# An antibody Fv against a Hyphomonas TIGR02301 family protein

The surface this antibody covers on its target, a TIGR02301 family protein from Hyphomonas sp., is mostly helical and mixes nonpolar side chains with arginines and aspartates. All structures and outcomes here are computed predictions, untested by experiment.

Target sequence: MYKARFHGLLLSALLMAGASAAQGTLPLRGPDYFRDASELASTLGSAHAIRVRCNGREDQYWRQYMADMLSYEAPNRGALRTSLVDQFNDAYQDVSRQYLSCDNNAVEAEARYARQGQEISERMAMHYFPKRPD

Starting Fv: VH: EVQLVESGAEVKKPGSSVKVSCKASGDTFSIDAISWVRQAPGQGLEWMGGIDRLFGVENYAQKFQGRVTITADESTSTAYMELSSLRSEDTAVYYCARMDPYATIGNGHIDSEDVWGQGTTVTVSS VL: QSALTQPASVSGSLGQSVTISCTGSSSNIGGRGYVSWYQQHPGKAPNLMIYDSNRPPGVSNRFSGSKSGNTASLTISGLQAEDEADYYCSSYVKSVAYVFGGGTKLTVL

Structure prediction before any mutation:
Amino acid sequence: MYKARFHGLLLSALLMAGASAAQGTLPLRGPDYFRDASELASTLGSAHAIRVRCNGREDQYWRQYMADMLSYEAPNRGALRTSLVDQFNDAYQDVSRQYLSCDNNAVEAEARYARQGQEISERMAMHYFPKRPD
Amino acid sequence: EVQLVESGAEVKKPGSSVKVSCKASGDTFSIDAISWVRQAPGQGLEWMGGIDRLFGVENYAQKFQGRVTITADESTSTAYMELSSLRSEDTAVYYCARMDPYATIGNGHIDSEDVWGQGTTVTVSS
Amino acid sequence: QSALTQPASVSGSLGQSVTISCTGSSSNIGGRGYVSWYQQHPGKAPNLMIYDSNRPPGVSNRFSGSKSGNTASLTISGLQAEDEADYYCSSYVKSVAYVFGGGTKLTVL
């Protein structure tokens, strides 16, 4: 039951943000964008740590989400891609050490990370990419 | 029940190259993330490099940069390590090991599901 | 030499406890680097005993790992003859990726 509730919401938000980056003009990339992209990477790593703790390492939902995000936001090798990967890995390690079992606190924490990730993704899609003229 | 099976022992001359294979078997094992570690006779373990194909990451130890190439062929579930410009000090046992691609991204970490090949002896002598 | 320093050898009697140290720096063990411990018997591939203070399935609870500052420790309690082996620590090192310590030979007396 827990597993099914989180698969749909965040994926839809990421695909919308990623599709806009792949299709549109150059994204507006100021300090706010890099902060949001960094927060998203960290949030995905945090969620992944709990998902692995609760469902086992074969549950790759958040790690696949990170791969998709990188393909749209930082597809090429470079400083941005390296920074986002490092932040995913750092957050994964921190949260893995904080949540040693799949208890109610861990379940609630993943729900918060999922909601946070959705909010960040929606902000990135709406704020940093120009809307298309109708 | 994942297994990694490496190619057989090799004897090489200085200046040549060696390519060791590492075939995964047992279940739906992915060879997307593999590390290579060597051990010279009477010496310690030495990490050579690894790949994480999902994220397009390749890391090589500085000592081997420019001489080692690590690749994988998903259609045959086989990873390869090629070491060029061989010298006598490259005489060693070469191990492949599964990195844990399920936990983090491309850091060469061998984690909770520790799967190693049996080792391939490479002897470099004139 | 390796960035991770281990004693060349340690010894202990059957039933005793021993501790093997692994000293690095703030850029690896003292930072965010994972610390793993491997056991290797002669002629065999290494076997993972500890990863970031956790034991893989099937590894005896006689093996435990910890770290403090720049030093990681492997403690083996209730020594048995089969524990006689070489032991390696390892850590992720940003920019270098991964490194092993020089190894420690454990002799069981």
């Amino acid at each position: 039951m827990y597993k099914a509730r989180f698969h749909g919401l965040l994926l839809s938000a990421l695909l919308m943000a990623g599709a806009s980056a792949a299709q549109g003009t150059l994204p507006l990339r100021g300090p706010d964008y890099f902060r949001d992209a960094s927060e998203l990477a960290s949030t995905l790593g945090s969620a992944h740590a709990i998902r692995v703790r609760c469902n086992g390492r074969e549950d790759q939902y958040w790690r696949q989400y990170m791969a998709d995000m990188l393909s749209y936001e930082a597809p090429n090798r470079g400083a941005l891609r390296t920074s986002l990967v490092d932040q995913f890995n750092d957050a994964y390690q921190d949260v893995s050490r904080q949540y040693l079992s799949c208890d109610n606190n861990a379940v609630e924490a993943e729900a918060r990370y999922a909601r946070q990730g959705q909010e960040i993704s929606e902000r990135m899609a709406m704020h940093y990419f120009p809307k298309r003229p109708d | 029940e994942v297994q990694l099976v490496e190619s057989g022992a090799e004897v090489k001359k200085p200046g040549s190259s060696v390519k060791v294979s590492c075939k995964a078997s047992g279940d739906t094992f992915s060879i997307d993330a593999i590390s290579w570690v060597r051990q010279a006779p009477g010496q310690g373990l030495e990490w050579m490099g690894g790949i994480d194909r999902l994220f397009g990451v390749e890391n090589y130890a500085q000592k081997f940069q420019g001489r080692v190439t690590i690749t994988a062929d998903e259609s045959t579930s086989t990873a390869y390590m090629e070491l060029s410009s061989l010298r006598s000090e490259d005489t060693a046992v070469y191990y492949c090991a599964r990195m844990d691609p399920y936990a983090t991204i491309g850091n060469g970490h061998i984690d909770s599901e520790d799967v190693w090949g049996q080792g391939t002896t490479v002897t470099v002598s004139s | 030499q390796s960035a991770l320093t281990q004693p060349a050898s340690v010894s202990g009697s059957l039933g005793q406890s021993v501790t093997i140290s692994c000293t690095g720096s703030s850029s690896n063990i003292g930072g965010r680097g994972y610390v793993s411990w491997y056991q290797q018997h002669p002629g065999k591939a290494p076997n993972l005993m500890i990863y970031d203070s956790n034991r893989p399935p099937g590894v005896s609870n006689r093996f435990s790992g910890s770290k403090s500052g720049n030093t990681a420790s492997l403690t083996i309690s209730g020594l048995q003859a089969e524990d006689e082996a070489d032991y390696y620590c390892s850590s992720y090192v940003k920019s270098v990726a991964y490194v092993f310590g020089g190894g420690t030979k454990l002799t069981v007396l």

Binder residues carry H: or L: for the heavy or light chain, and target residues have no prefix. Numbering is sequential along each chain.

Initially, H:F55 rests against R63, M66, A67 and L70, while heavy-chain carboxylates pair with R57 and R63, and L:R32 pairs with D90 and D94. Each round mutates the working design, the best one so far.

## The heavy-chain loops

Round 1 makes H:E113D, and predicted binding strength seems level with the starting design, which stays. The shorter CDR-H3 side chain still forms a salt bridge with R57, suggesting that either acid can reach it.

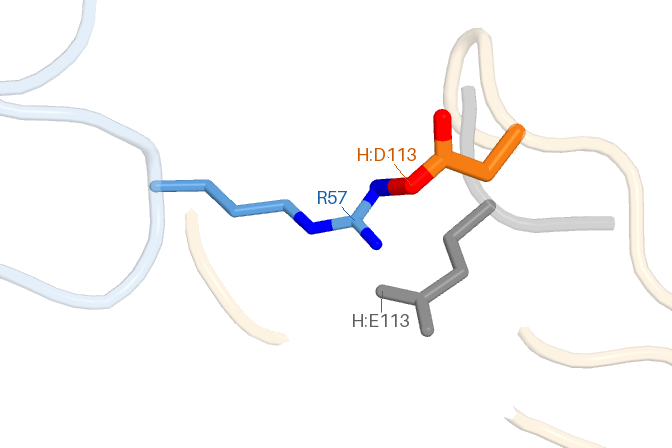
H:E113D beside R57, with the old side chain gray, the new one orange and the target residue blue. These views use one predicted model apiece and draw its polar contacts as dashes; the text follows the consensus of the predictions, so the two can differ.

Round 2 makes H:I110P, and the modelled interface is plausibly more stable. Neither residue holds a lasting target contact, but the binder shifts: H:F55 gains F88, while H:T104 loses its backbone hydrogen bond with R63. Proline restricts the backbone and may favor a useful CDR-H3 shape. This becomes the working design.

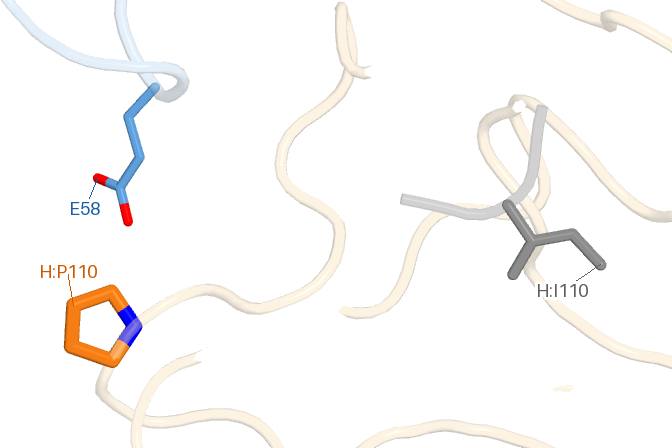
H:I110P near E58, with the old binder laid onto the new pose.

In round 3, H:I31K appears to compromise predicted binding and is dropped. This CDR-H1 position, previously without a steady partner, gains packing against Q60 and a backbone hydrogen bond with R63. However, the pose moves and H:F55 loses F88, which may outweigh those gains.

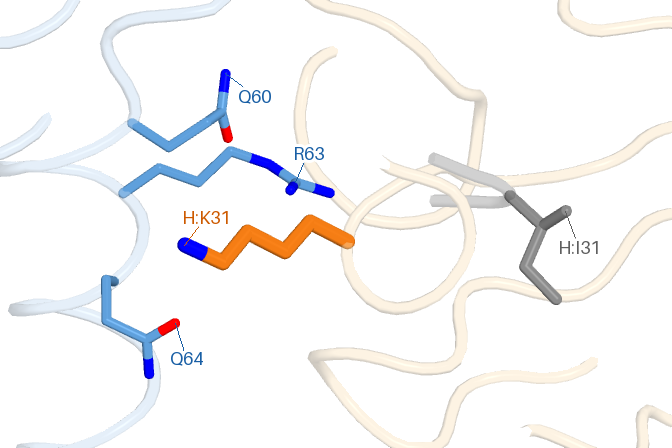
H:I31K with Q60, R63 and Q64, the old binder overlaid on the new pose.

Round 4's H:E58T variant shows reduced computed binding and is set aside. The CDR-H2 glutamate lies against R77 and forms a salt bridge with it. Short, neutral threonine does neither, a likely reason for the decline. H:L54 also loses R63, and H:F55 loses F88.

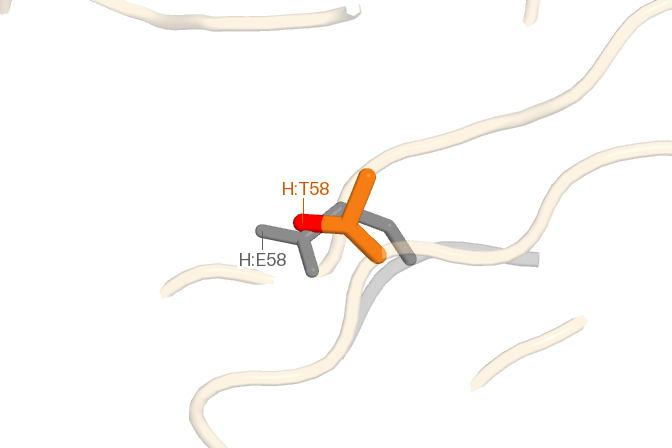
H:E58T, with the old binder overlaid and no target residue close enough to draw.

## CDR-L1 and CDR-H2

Round 5 tries L:R32H, which, per the model, probably impairs recognition. The CDR-L1 arginine bridges to D90 and D94 and makes a backbone hydrogen bond with R97, whereas histidine only grazes R97. Shorter and mostly uncharged, it seems a poor partner for the aspartates. Arginine stays.

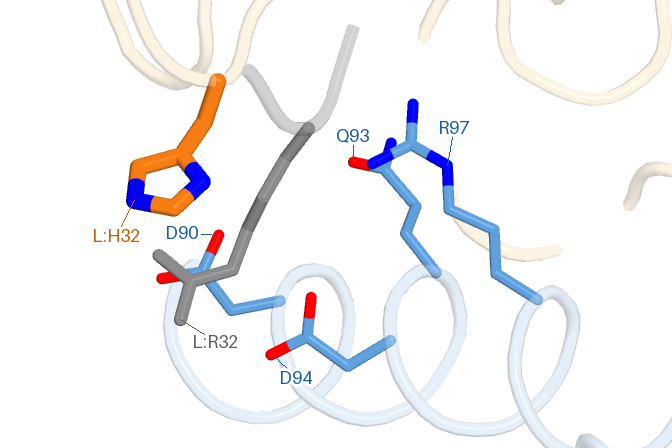
L:R32H with D90, Q93, D94 and R97.

With H:L54P in round 6, the complex is predicted to hold less tightly than the working design. Leucine in CDR-H2 covers R63 and A67, while proline merely brushes A67. The binder shifts, separating H:F55 from F88 and breaking the H:E58 salt bridge to R77, so proline may also distort the loop. Leucine stays.

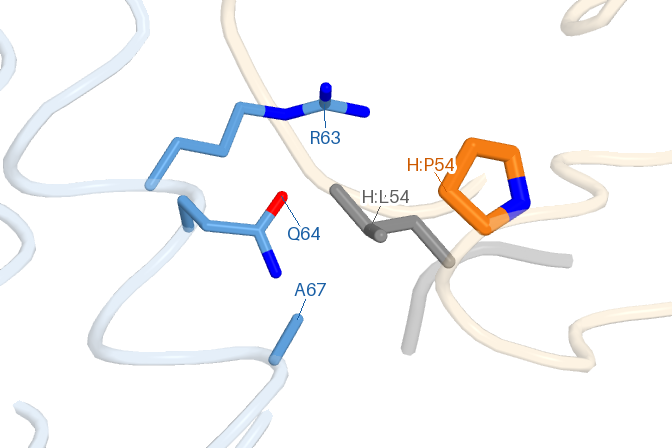
H:L54P with R63, Q64 and A67.

Round 7 makes L:R32Y, and predicted binding strength seems far lower than for the working design, which stands. The variant cannot be placed reliably, so its contacts are unknown. Like histidine, tyrosine presumably fails to replace the positive charge facing D90 and D94.

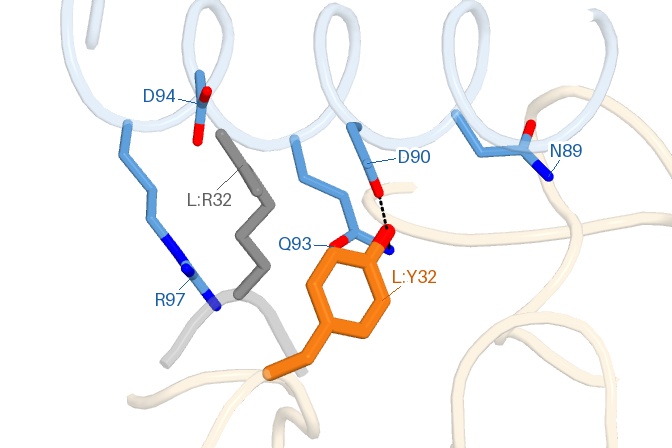
L:R32Y with N89, D90, Q93, D94 and R97.

After H:I51L in round 8, the modelled interface is plausibly less stable, and the mutation is dropped. Neither isomer at this CDR-H2 position touches the target consistently, so the contacts do not explain the result.

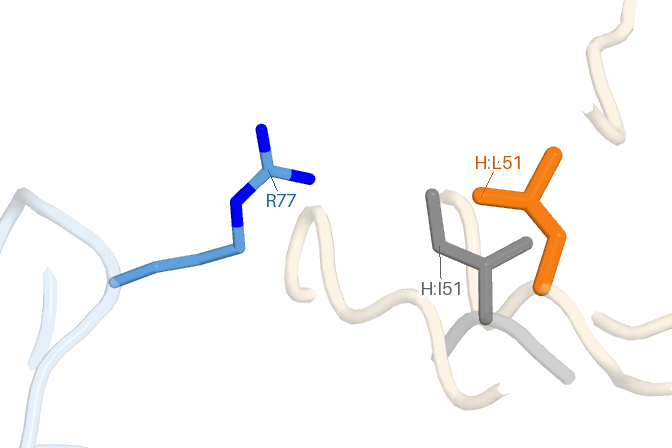
H:I51L near R77.

In round 9, L:Y34D appears to compromise predicted binding severely and is discarded. The CDR-L1 tyrosine lies against Q93, but the variant has no dependable pose. A small, charged aspartate probably cannot replace the ring's broad packing surface.

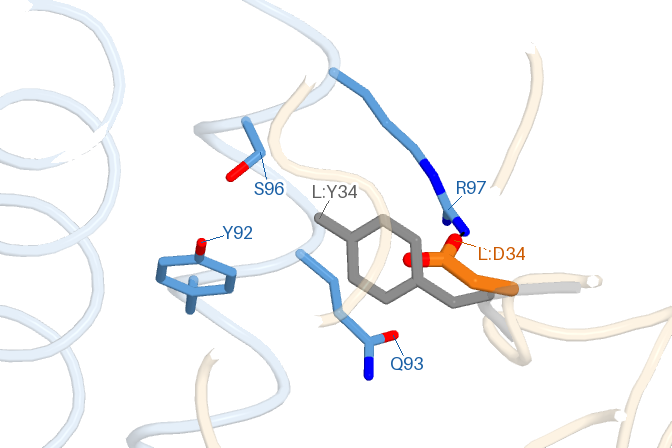
L:Y34D with Y92, Q93, S96 and R97.

Round 10 combines H:F55I and L:R32L, and the variant shows greatly reduced computed binding. Its placement is uncertain. It lacks both the ring that contacts R63, M66, A67, L70, V85 and F88 and the charge that pairs with D90 and D94. The two effects cannot be separated, and neither mutation is kept.

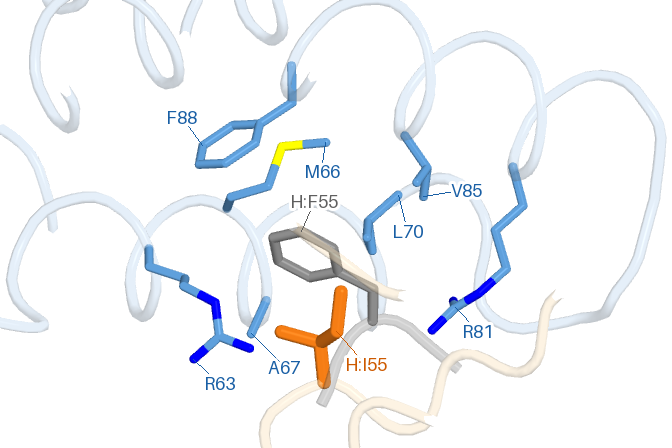
H:F55I with R63, M66, A67, L70, R81, V85 and F88.

Round 11 tries H:F55W, which, per the model, probably impairs recognition. Tryptophan keeps most of phenylalanine's partners and the backbone hydrogen bond with R81, but loses A67. The larger ring may fit this mostly nonpolar patch less neatly. Phenylalanine stays.

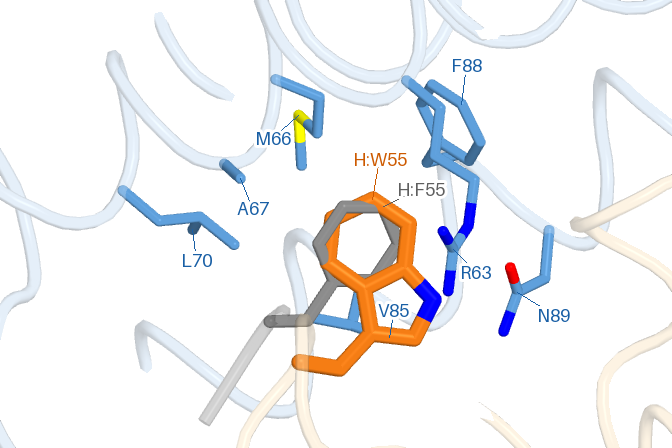
H:F55W with R63, M66, A67, L70, V85, F88 and N89.

With H:F55D in round 12, the complex is predicted to hold far less tightly than the working design, which again stands. No reliable pose emerges. Although arginines lie nearby, aspartate would give up the ring's packing and probably pay heavily for shedding water beside M66, L70 and F88.

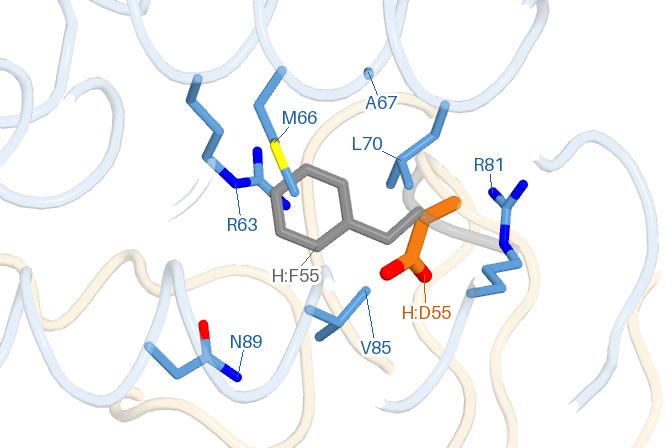
H:F55D with R63, M66, A67, L70, R81, V85 and N89.

## CDR-H3 and the surrounding loops

Round 13 combines H:I105P and H:H109F in CDR-H3, and predicted binding strength seems higher than for the working design. H:I105 by now only skims R63, whereas proline sits against N89. H:H109 has no steady partner, whereas phenylalanine makes a backbone hydrogen bond with Y92. A better-seated loop could explain the gain, but neither mutation can be credited alone. Both are carried forward.

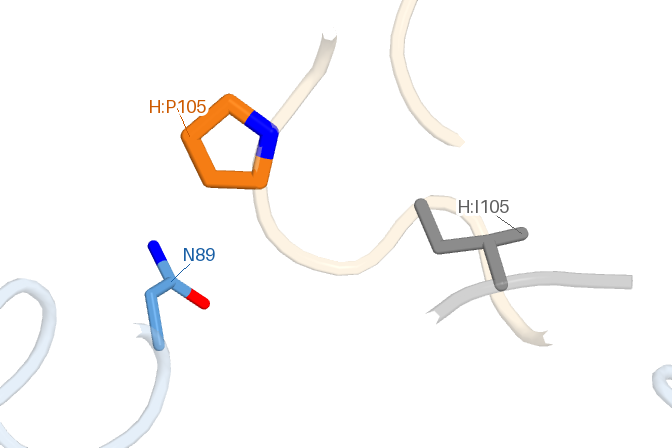
H:I105P beside N89, with the old binder laid onto the new pose.

After H:F29D and H:F55Y in round 14, the modelled interface is plausibly much less stable, and both are dropped. Beforehand, H:F29 in CDR-H1 lightly touches R57 and E58, and H:F55 occupies its nonpolar patch. Afterward, the binder cannot be positioned with confidence. A buried tyrosine hydroxyl, a disturbed CDR-H1 or both could be responsible.

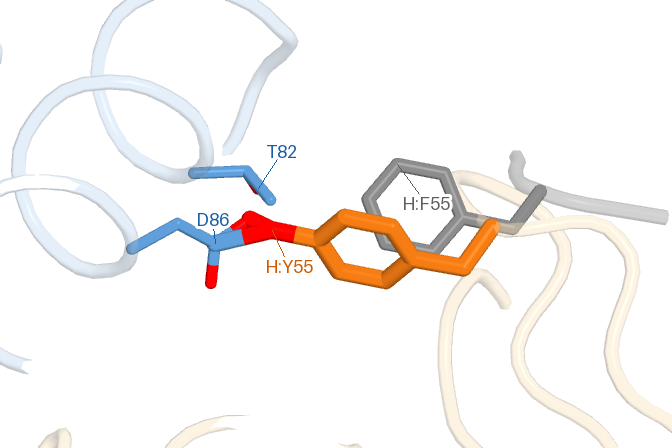
H:F55Y with T82 and D86, the old binder overlaid on the new pose.

In round 15, H:V57T appears to compromise predicted binding sharply, so valine stays in CDR-H2. Both residues contact V85, but threonine brings a hydroxyl to that nonpolar neighbor. Elsewhere, H:D32 loses a salt bridge with R63, and L:D52 loses packing against R97. These changes may contribute, though they do not clearly explain so large a drop.

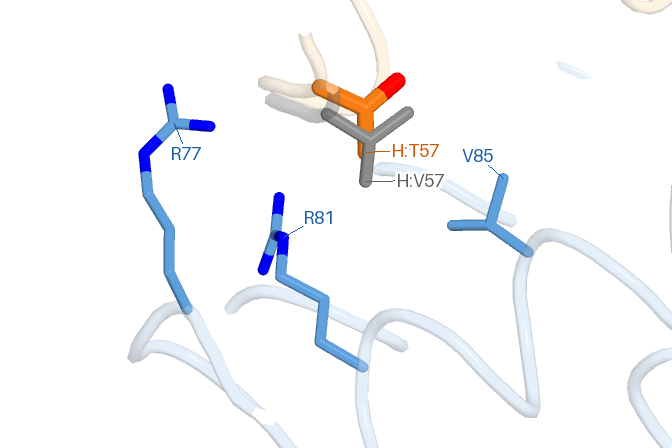
H:V57T with R77, R81 and V85.

Round 16's L:S95V variant shows improved computed binding and becomes the working design. Serine in CDR-L3 hydrogen-bonds to D86. Valine makes a backbone hydrogen bond there and packs against V85 and D86, so its added nonpolar surface plausibly helps. The pose also shifts, giving H:D100 a salt bridge with R57 and H:Y102 a backbone hydrogen bond with Y92.

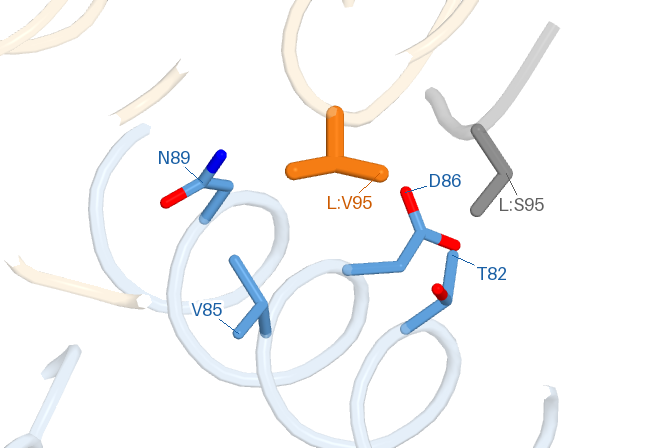
L:S95V with T82, V85, D86 and N89, the old binder overlaid on the new pose.

## The interface as a whole

The best design carries H:I105P, H:H109F, H:I110P and L:S95V. It is predicted to bind far better than the starting Fv, with a confidently modelled interface.

Final Fv: VH: EVQLVESGAEVKKPGSSVKVSCKASGDTFSIDAISWVRQAPGQGLEWMGGIDRLFGVENYAQKFQGRVTITADESTSTAYMELSSLRSEDTAVYYCARMDPYATPGNGFPDSEDVWGQGTTVTVSS VL: QSALTQPASVSGSLGQSVTISCTGSSSNIGGRGYVSWYQQHPGKAPNLMIYDSNRPPGVSNRFSGSKSGNTASLTISGLQAEDEADYYCSSYVKVVAYVFGGGTKLTVL

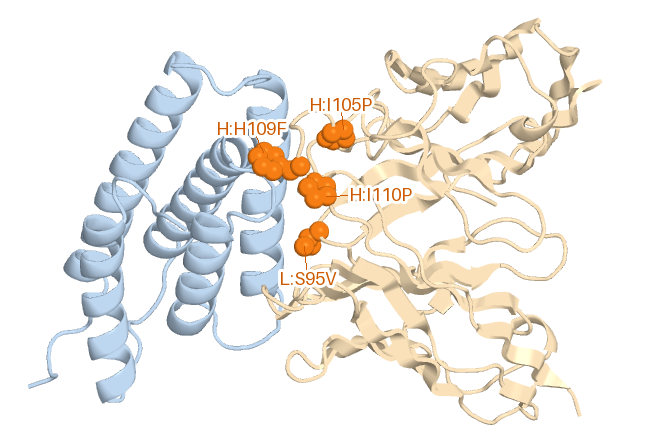
The final complex, with the target pale blue, the binder pale orange and the mutated side chains as orange spheres.

The predictions favor phenylalanine at H:55 against the patch formed by M66, A67, L70, V85 and F88, flanked by nonpolar H:L54 and H:V57. Around it, they favor long, complementary charges, with L:R32 facing D90 and D94 and H:E58 facing R77. They also favor the ring of L:Y34 against Q93 and valine at L:95 beside V85.

In CDR-H3, the preferred combination is proline at H:105 and H:110 with phenylalanine at H:109, perhaps for the loop's shape. In the final pose, H:F109 lies against N55 and G56, and H:Y102 against R63, F88, N89 and Y92.

The predictions argue against resizing or charging the H:F55 side chain, adding polarity at H:57, removing the charges at L:32 or H:58, or placing an acid at L:34. Proline at H:54, lysine at H:31 and leucine at H:51 are likewise disfavored.